Ribosome-binding factor A is a small bacterial protein that helps the small ribosomal subunit mature. The site considered here was mostly helical, with contributions from a loop and a strand.

The target sequence: METTRQNKISRLIQKELSEIFLLQTKAMNGVLVSVSAVRISPDMSIARVYLSVFPSEKSQEIVKNINDNMKSIRFELGTRVRHQLRIIPELKFFVDDSLDYVERIDELLKK

The starting binder, a nanobody: EVQLVESGGGVVQPGGSLRLSCAASGFSLVIYVMYWYRQAAGIERELIASINIIGPPSYVDSVKGRFTISRDNSENTMYLQMNSLRAEDTGLYYCARASPPEIRENPHDPSSMAYWGQGTLVTVSS

Structure prediction before any mutation:
Amino acid sequence: METTRQNKISRLIQKELSEIFLLQTKAMNGVLVSVSAVRISPDMSIARVYLSVFPSEKSQEIVKNINDNMKSIRFELGTRVRHQLRIIPELKFFVDDSLDYVERIDELLKK
Amino acid sequence: EVQLVESGGGVVQPGGSLRLSCAASGFSLVIYVMYWYRQAAGIERELIASINIIGPPSYVDSVKGRFTISRDNSENTMYLQMNSLRAEDTGLYYCARASPPEIRENPHDPSSMAYWGQGTLVTVSS
């Protein structure tokens, strides 16, 4: 269970990362990346970031590329939130396949 | 302040190679979609290549297989490796960064670019 402080930090990180990824997806056609959730470790050293990717078949490749650029993304996050957080957690990005699961169920139900 | 400085242009014979650099300052280059454009005399700027953090780079058909866009995060620098150069590749080469996340009509249109370098000249001639 996350504390009120952890929830506030999670929402801040989610907001700022969403803006960073929007810069990428608005400049590209046919790709959407959104931040579904951010989970902060109890010691606040790591933020697990879950990403929804469309089209879903590109999700593993895209999340891998984002993880390969984690340090640069974390640096930009830090410049955006330095007045609110003294220590910026390390970021780890994961595929959120909840949407893909729903699409698979919808396909099965159509028969 | 945001600045982009191109370098590496020069005179080269057909079939030769050049490597252009775009040094960025005032922002982290890697988190923006970055572009290379070129402009031949009397023609509007033409998009050549783009690079991003979420997918593969993009190229206009006329340079696919000959040009490679890349970046070095530690140097905050983008590159354009140009191989098998042809006379039609002659022109002024610019790097560009799109506007912040304001509403834009077309993210690939030159009018959507907020920042440009001054350009570096590439001349392919015998």
């Amino acid at each position: 269970m996350e504390t009120t402080r952890q929830n506030k930090i999670s929402r801040l990180i989610q907001k700022e990362l969403s803006e960073i990824f929007l810069l990428q997806t608005k400049a590209m056609n046919g790709v959407l990346v959104s931040v579904s959730a951010v989970r902060i470790s109890p010691d606040m050293s790591i933020a697990r970031v879950y990403l929804s990717v469309f089209p879903s078949e590109k999700s593993q490749e895209i999340v891998k590329n984002i993880n390969d650029n984690m340090k640069s993304i974390r640096f930009e996050l830090g410049t955006r939130v330095r007045h609110q957080l003294r220590i910026i957690p390390e970021l780890k990005f994961f595929v959120d396949d909840s949407l893909d699961y729903v699409e698979r169920i919808d396909e099965l139900l159509k028969k | 302040e945001v600045q982009l400085v191109e370098s590496g242009g020069g005179v080269v014979q057909p079939g030769g190679s050049l490597r252009l650099s775009c040094a960025a300052s005032g922002f982290s280059l890697v988190i923006y979609v970055m572009y290379w454009y070129r402009q031949a005399a009397g023609i509007e700027r033409e998009l050549i290549a783009s690079i991003n953090i979420i997918g593969p780079p993009s190229y206009v058909d006329s340079v696919k297989g000959r040009f490679t866009i890349s970046r070095d995060n530690s140097e905050n620098t983008m590159y354009l490796q140009m191989n098998s150069l042809r006379a039609e590749d002659t022109g002024l080469y610019y790097c560009a960064r799109a506007s912040p996340p304001e509403i834009r009509e077309n993210p690939h249109d030159p009018s959507s670019m907020a920042y440009w370098g001054q350009g570096t000249l590439v001349t392919v001639s015998s």

All structures and binding outcomes were computed, not measured. Numbering runs sequentially along each chain and follows no antibody scheme.

In the starting model, the backbones of binder Ile31 (CDR1) and Ile53 (CDR2) hydrogen-bonded to target Gln24. Binder Ile54 lay against a largely hydrophobic patch that included target Met28, Ile62 and Ile66, while CDR3 rested on target Leu23 and Ala27. Each design was built on, and compared with, the best so far: the incumbent.

I31T+Y32V in CDR1 likely made a poorer binder than the incumbent. Binder Ile31 had leaned on target Glu76, and binder Tyr32 on target Leu23. The mutant could not be placed reliably, so it remained an inference that shortening both side chains left the loop undersupported.

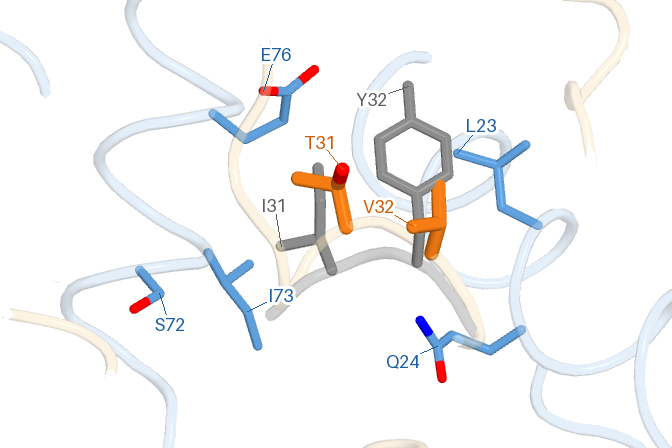
I31T+Y32V laid onto the earlier pose, with old side chains gray, new ones orange, and target residues, including Leu23, Gln24 and Glu76, blue. Each close-up shows one of several predicted models, with close polar atoms joined by dashes; the description keeps to bonds found in a majority of the models.

Per the model, S99R+P101W probably left recognition of the target intact. Position 99 in CDR3 made no lasting contact as serine or arginine. Binder Trp101 gave up the proline's contact with target Leu23 and only grazed target Lys26, while binder Val30 reached target Glu76. The larger side chains apparently added little, and the starting design was kept.

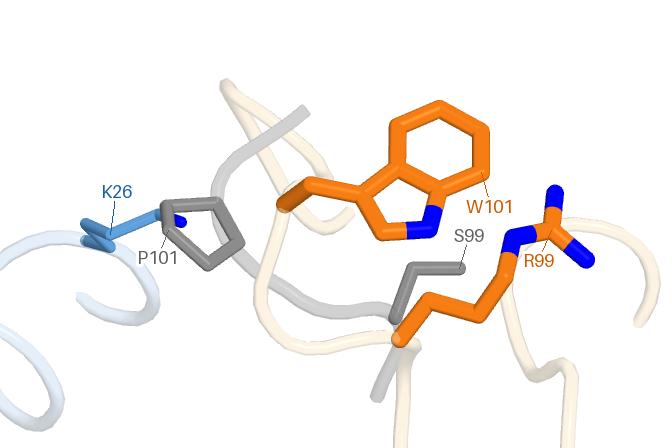
S99R+P101W near target Lys26, with the old binder laid onto the new pose.

Y32G+S99P+E102D likely disfavored complex formation. Of these binder residues, only Tyr32 had held a steady contact, with target Leu23, and the mutant yielded no dependable structure. Glycine loosens a backbone and proline restricts it, so altered loop shape may have mattered as much as the missing ring.

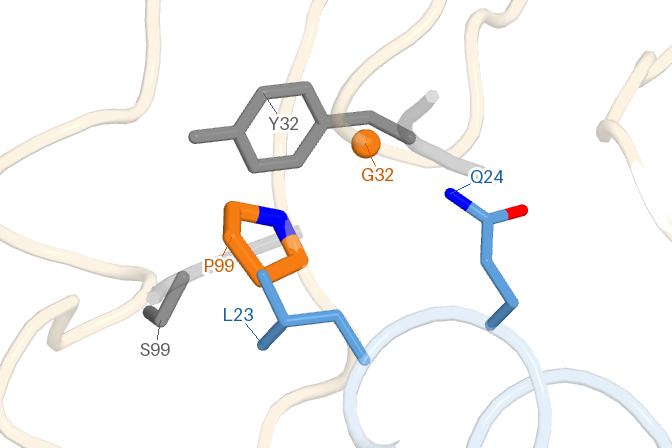
Y32G and S99P with target Leu23 and Gln24.

N52Y+P101D+R104V likely made a far better binder than the incumbent. In CDR3, Arg104 had merely brushed target Lys26 and Ala27, whereas Val104 formed a backbone-to-backbone hydrogen bond with the former and nestled against the latter. The backbone of binder Pro100 also bonded to that lysine, although binder Asp101 hardly reached it. In CDR2, Tyr52 kept the contact with target Met28. Removing positive charge near a lysine plausibly let CDR3 settle closer, but no mutation was tested alone. All three were carried forward.

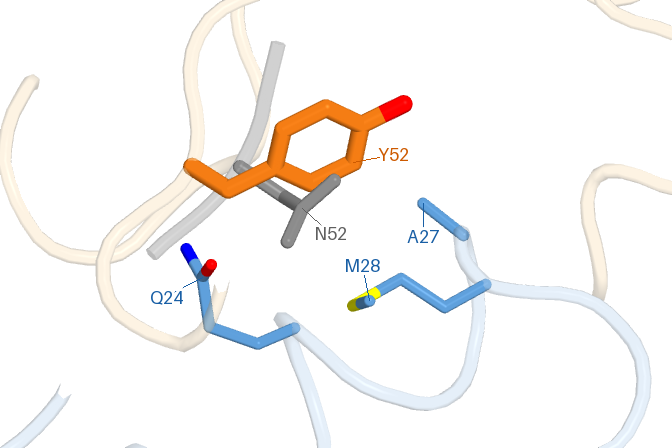
N52Y beside target Gln24, Ala27 and Met28.

According to the model, I54W+I103L probably impaired recognition severely. Binder Ile54 had contacted target Phe21, Gln24, Met28 and Ile66. Tryptophan kept these and spread to target Thr25, Val31, Val33 and Ile62, while binder position 103 stayed against target Lys26. The contacts did not explain the loss, though the indole may have been too bulky. Touching more residues need not mean fitting better.

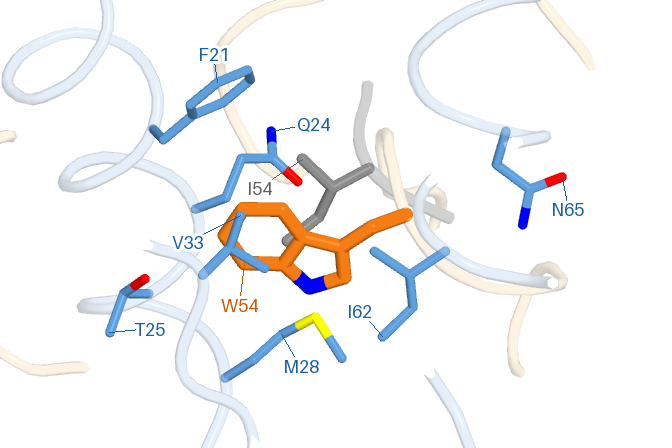
I54W among target Phe21, Gln24, Thr25, Met28, Val33 and Ile62.

I31V+I53N+I103W likely worked against complex formation. Binder Val31 and Trp103 preserved their predecessors' contacts. Binder Asn53 retained the backbone hydrogen bonds but lost isoleucine's packing against target Asn69 and Ile73, suggesting that a polar amide was a poor substitute on this helix.

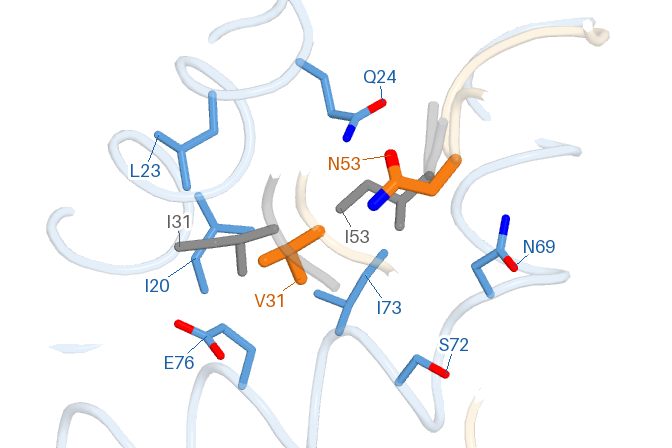
I53N and I31V with target Ile20, Leu23, Gln24, Asn69, Ile73 and Glu76.

V33Y+I53N likely gave a far poorer binder than the incumbent. No trustworthy pose emerged. Binder Val33, in CDR1, had fitted against target Gln24 and Ala27, where a tyrosine may have lacked room, compounding any cost of asparagine at binder position 53.

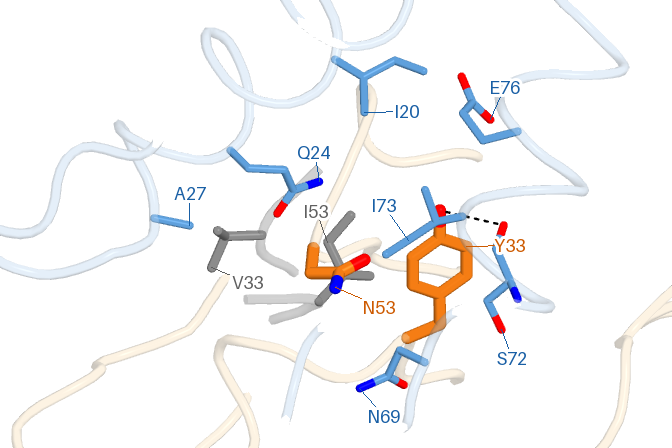
V33Y+I53N with target Gln24, Ala27, Asn69 and Ile73.

The model indicated that Y52W+I53N+V104W probably did great harm to recognition. The replaced binder residues had engaged target Met28, Ile73 and Ala27, respectively, so CDR2 and CDR3 were disturbed together. With the mutant's placement uncertain, the effects of bulk and polarity could not be separated.

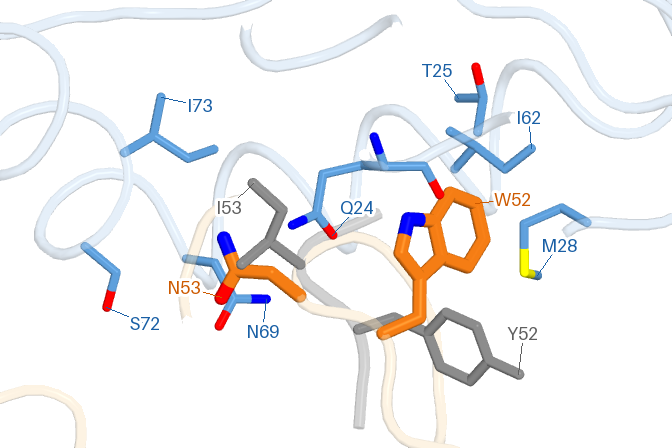
Y52W and I53N with target Gln24, Met28, Asn69 and Ile73.

V33L+V104I likely disfavored complex formation strongly. Binder Leu33 still met target Gln24 and Ala27. Binder Ile104 stayed against that alanine but lost the backbone hydrogen bond to target Lys26. Each mutation added just one carbon, which suggested a fit so close that a little extra volume could hold the backbones apart.

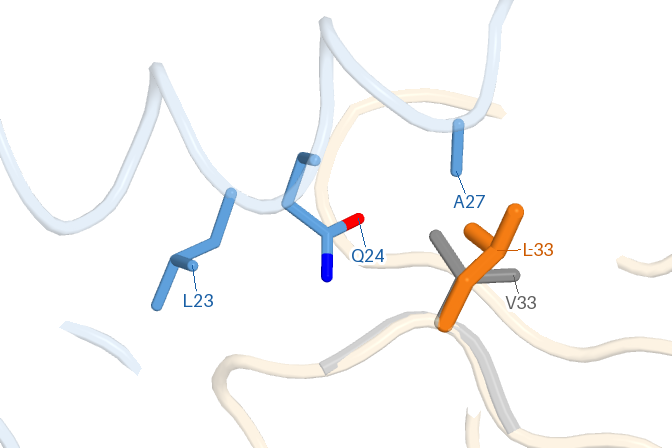
V33L beside target Leu23, Gln24 and Ala27.

With I31D+P100Y+V104E, the binder was likely far poorer than the incumbent. Binder Ile31 had lain against target Ile20, Leu23 and Glu76, and the other two positions had bonded through their backbones to target Lys26. No reliable complex was obtained. An aspartate among hydrophobic residues and a glutamate was one plausible cause, and a reshaped CDR3 another.

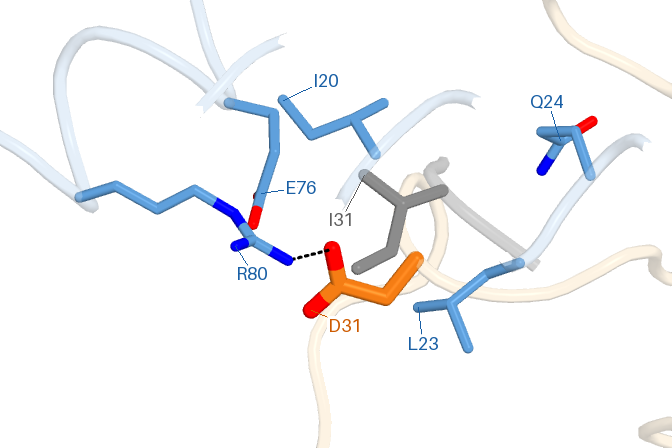
I31D with target Ile20, Leu23, Gln24, Glu76 and Arg80.

Per the model, V33Q+G55Y probably impaired recognition. Binder Gln33 gained hydrogen bonds to the backbone of target Gln24 and Ala27. In CDR2, Tyr55 reached target Met28 and Ile62, where glycine had only skimmed target Asn65. However, binder Tyr32 left target Leu23, binder Ile54 left target Gln24, and binder Val104 lost its bond to target Lys26. The local gains seemed to cost the wider fit.

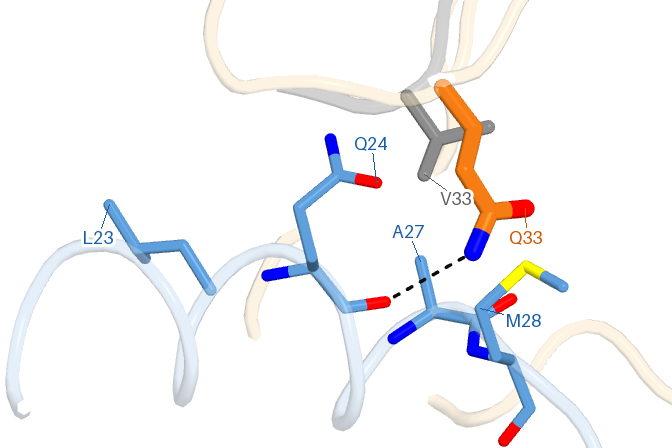
V33Q with target Leu23, Gln24, Ala27 and Met28.

I31A+I54L likely favored complex formation. Binder Ala31 gave up target Ile20 and Leu23 but kept its backbone bond to target Gln24 and its contact with target Glu76. Binder Leu54 covered the same patch as isoleucine and added a backbone hydrogen bond to target Asn65, while binder Val30 gained one to target Gln24. A smaller side chain and a differently branched one may have seated the loops better. Both mutations joined the incumbent.

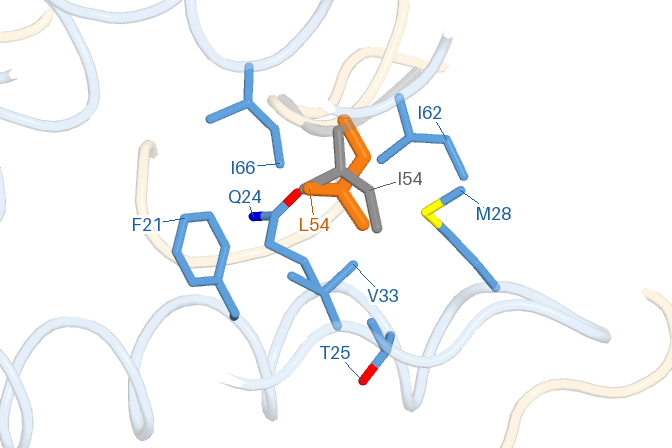
I54L among target Phe21, Gln24, Met28, Ile62 and Ile66.

A31S+Y35G in CDR1 likely produced a much poorer binder than the incumbent. Binder Ser31 added hydrogen bonds to target Glu76 and Arg80. Yet removing binder Tyr35 erased a hydrogen bond to the backbone of target Ala27, and binder Val33 slipped off target Gln24. Losing the tyrosine may have outweighed the new bonds, though serine could also have been unfavorable.

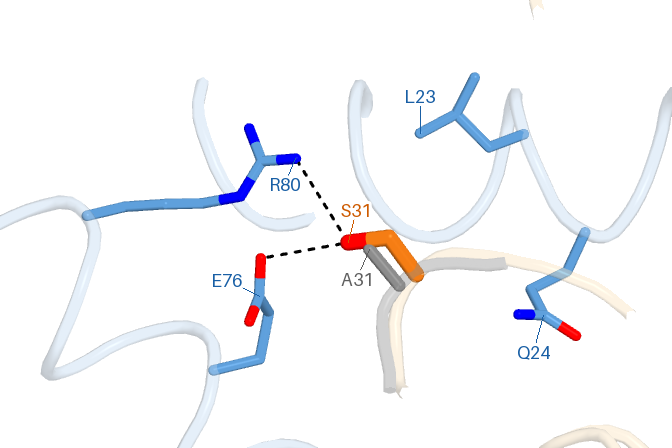
A31S with target Leu23, Gln24, Glu76 and Arg80.

In the model, G55F+P100E+E105V probably weakened recognition. Binder Phe55 reached target Met28, Val31 and Ile62. In CDR3, Glu100 kept the backbone bond to target Lys26, and Val105 added another and met target Ala27. Against this, the backbone bonds from binder Val30 and Leu54 disappeared, as did the packing of binder Ile53 against target Asn69. As with tyrosine, a ring at binder position 55 may have shifted its neighbors.

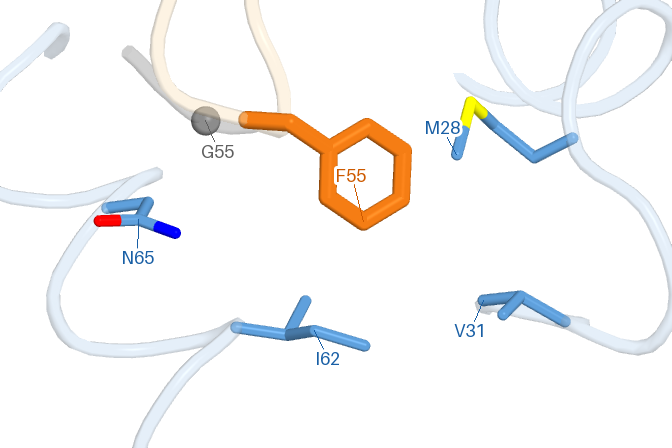
G55F with target Met28, Val31, Ile62 and Asn65.

S28D+G55L likely promoted complex formation. Binder Leu55 settled against target Met28, a natural hydrophobic partner, and binder Pro56 met target Asn65. In CDR1, Asp28 exchanged serine's hydrogen bond to target Glu76 for close contact between like charges, ordinarily a penalty. Binder Val30, Ile53 and Leu54 lost the same interactions as in the Phe55 design, so contacts explained the difference poorly. A flexible aliphatic chain may have suited the methionine better than a ring. Both mutations were carried forward.

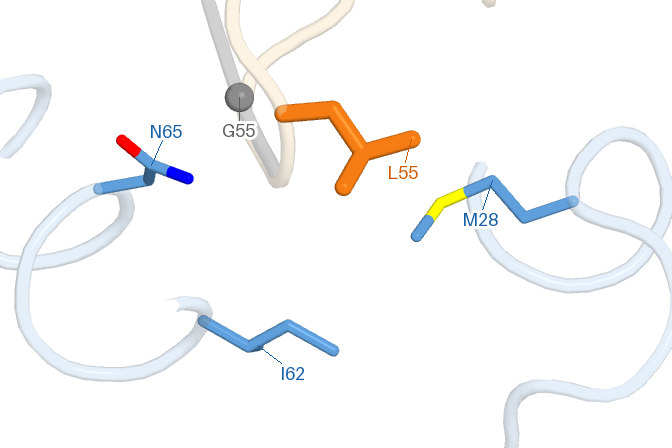
G55L with target Met28, Ile62 and Asn65.

Y32K+I53L likely made a far poorer binder than the incumbent. Binder Lys32 lost tyrosine's packing against target Leu23 and its backbone bond to target Gln24, and binder Val33 also left that glutamine. Binder Leu53 kept isoleucine's contacts and added target Ser72. Either the new charge or the altered branching could have been responsible.

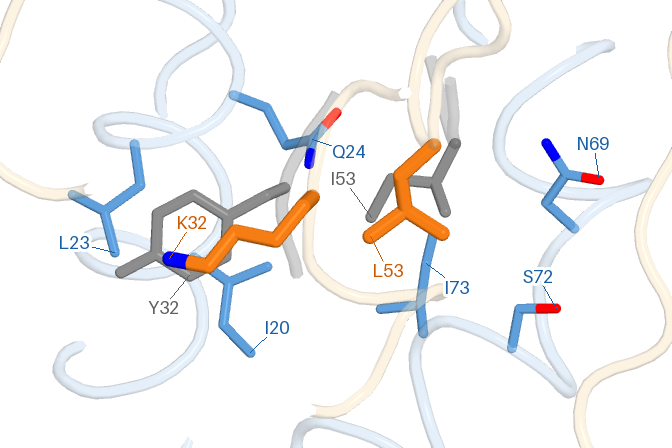
Y32K+I53L with target Leu23, Gln24, Asn69, Ser72 and Ile73.

Per the model, Y32N+I103V probably left recognition about the same. Binder Asn32 only brushed target Leu23 and Gln24, and binder Val103, like isoleucine, scarcely met target Lys26. The tyrosine's contacts thus appeared dispensable here, cautioning against blaming earlier setbacks on their loss alone. The incumbent was retained.

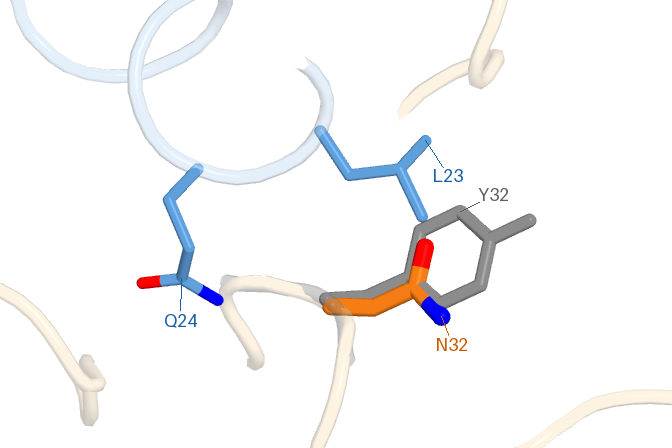
Y32N beside target Leu23 and Gln24.

The best design overall carried S28D+I31A+N52Y+I54L+G55L+P101D+R104V. It was predicted to bind far better than the start, and its interface was modelled with confidence.

Its sequence: EVQLVESGGGVVQPGGSLRLSCAASGFDLVAYVMYWYRQAAGIERELIASIYILLPPSYVDSVKGRFTISRDNSENTMYLQMNSLRAEDTGLYYCARASPDEIVENPHDPSSMAYWGQGTLVTVSS

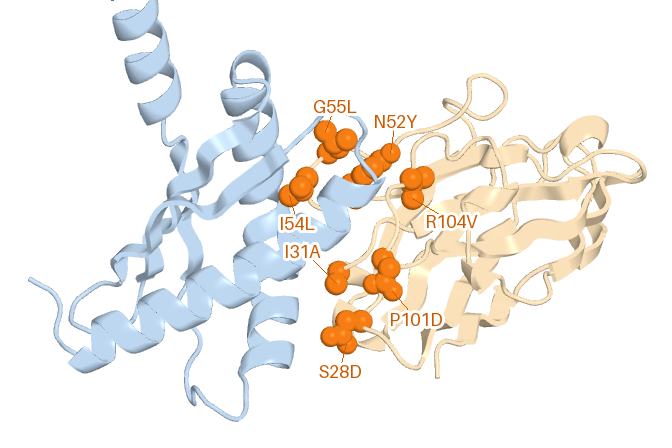
The final complex, with the target pale blue, the binder pale orange, and side chains that differ from the start as orange spheres.

The predictions favored a binder that brought its backbone within hydrogen-bonding reach of the target: binder positions 31, 32 and 53 to target Gln24, binder 53 to target Asn69, and binder 100 and 104 to target Lys26. Around these bonds they favored hydrophobic packing from CDR2, with Tyr52, Leu54 and Leu55 gathered on target Met28, Leu54 also reaching target Phe21 and Ile66, and Ile53 covering target Ile73. Compact side chains were preferred at binder Ala31, Val33 and Val104, with Tyr35 retained. Binder positions 32, 99, 101 and 103 tolerated some change.

Because mutations came in groups, these preferences remained inferences. With that caution, the predictions argued against enlarging binder positions 33 or 104, making 31 or 53 polar, and placing aromatic rings at 54 or 55.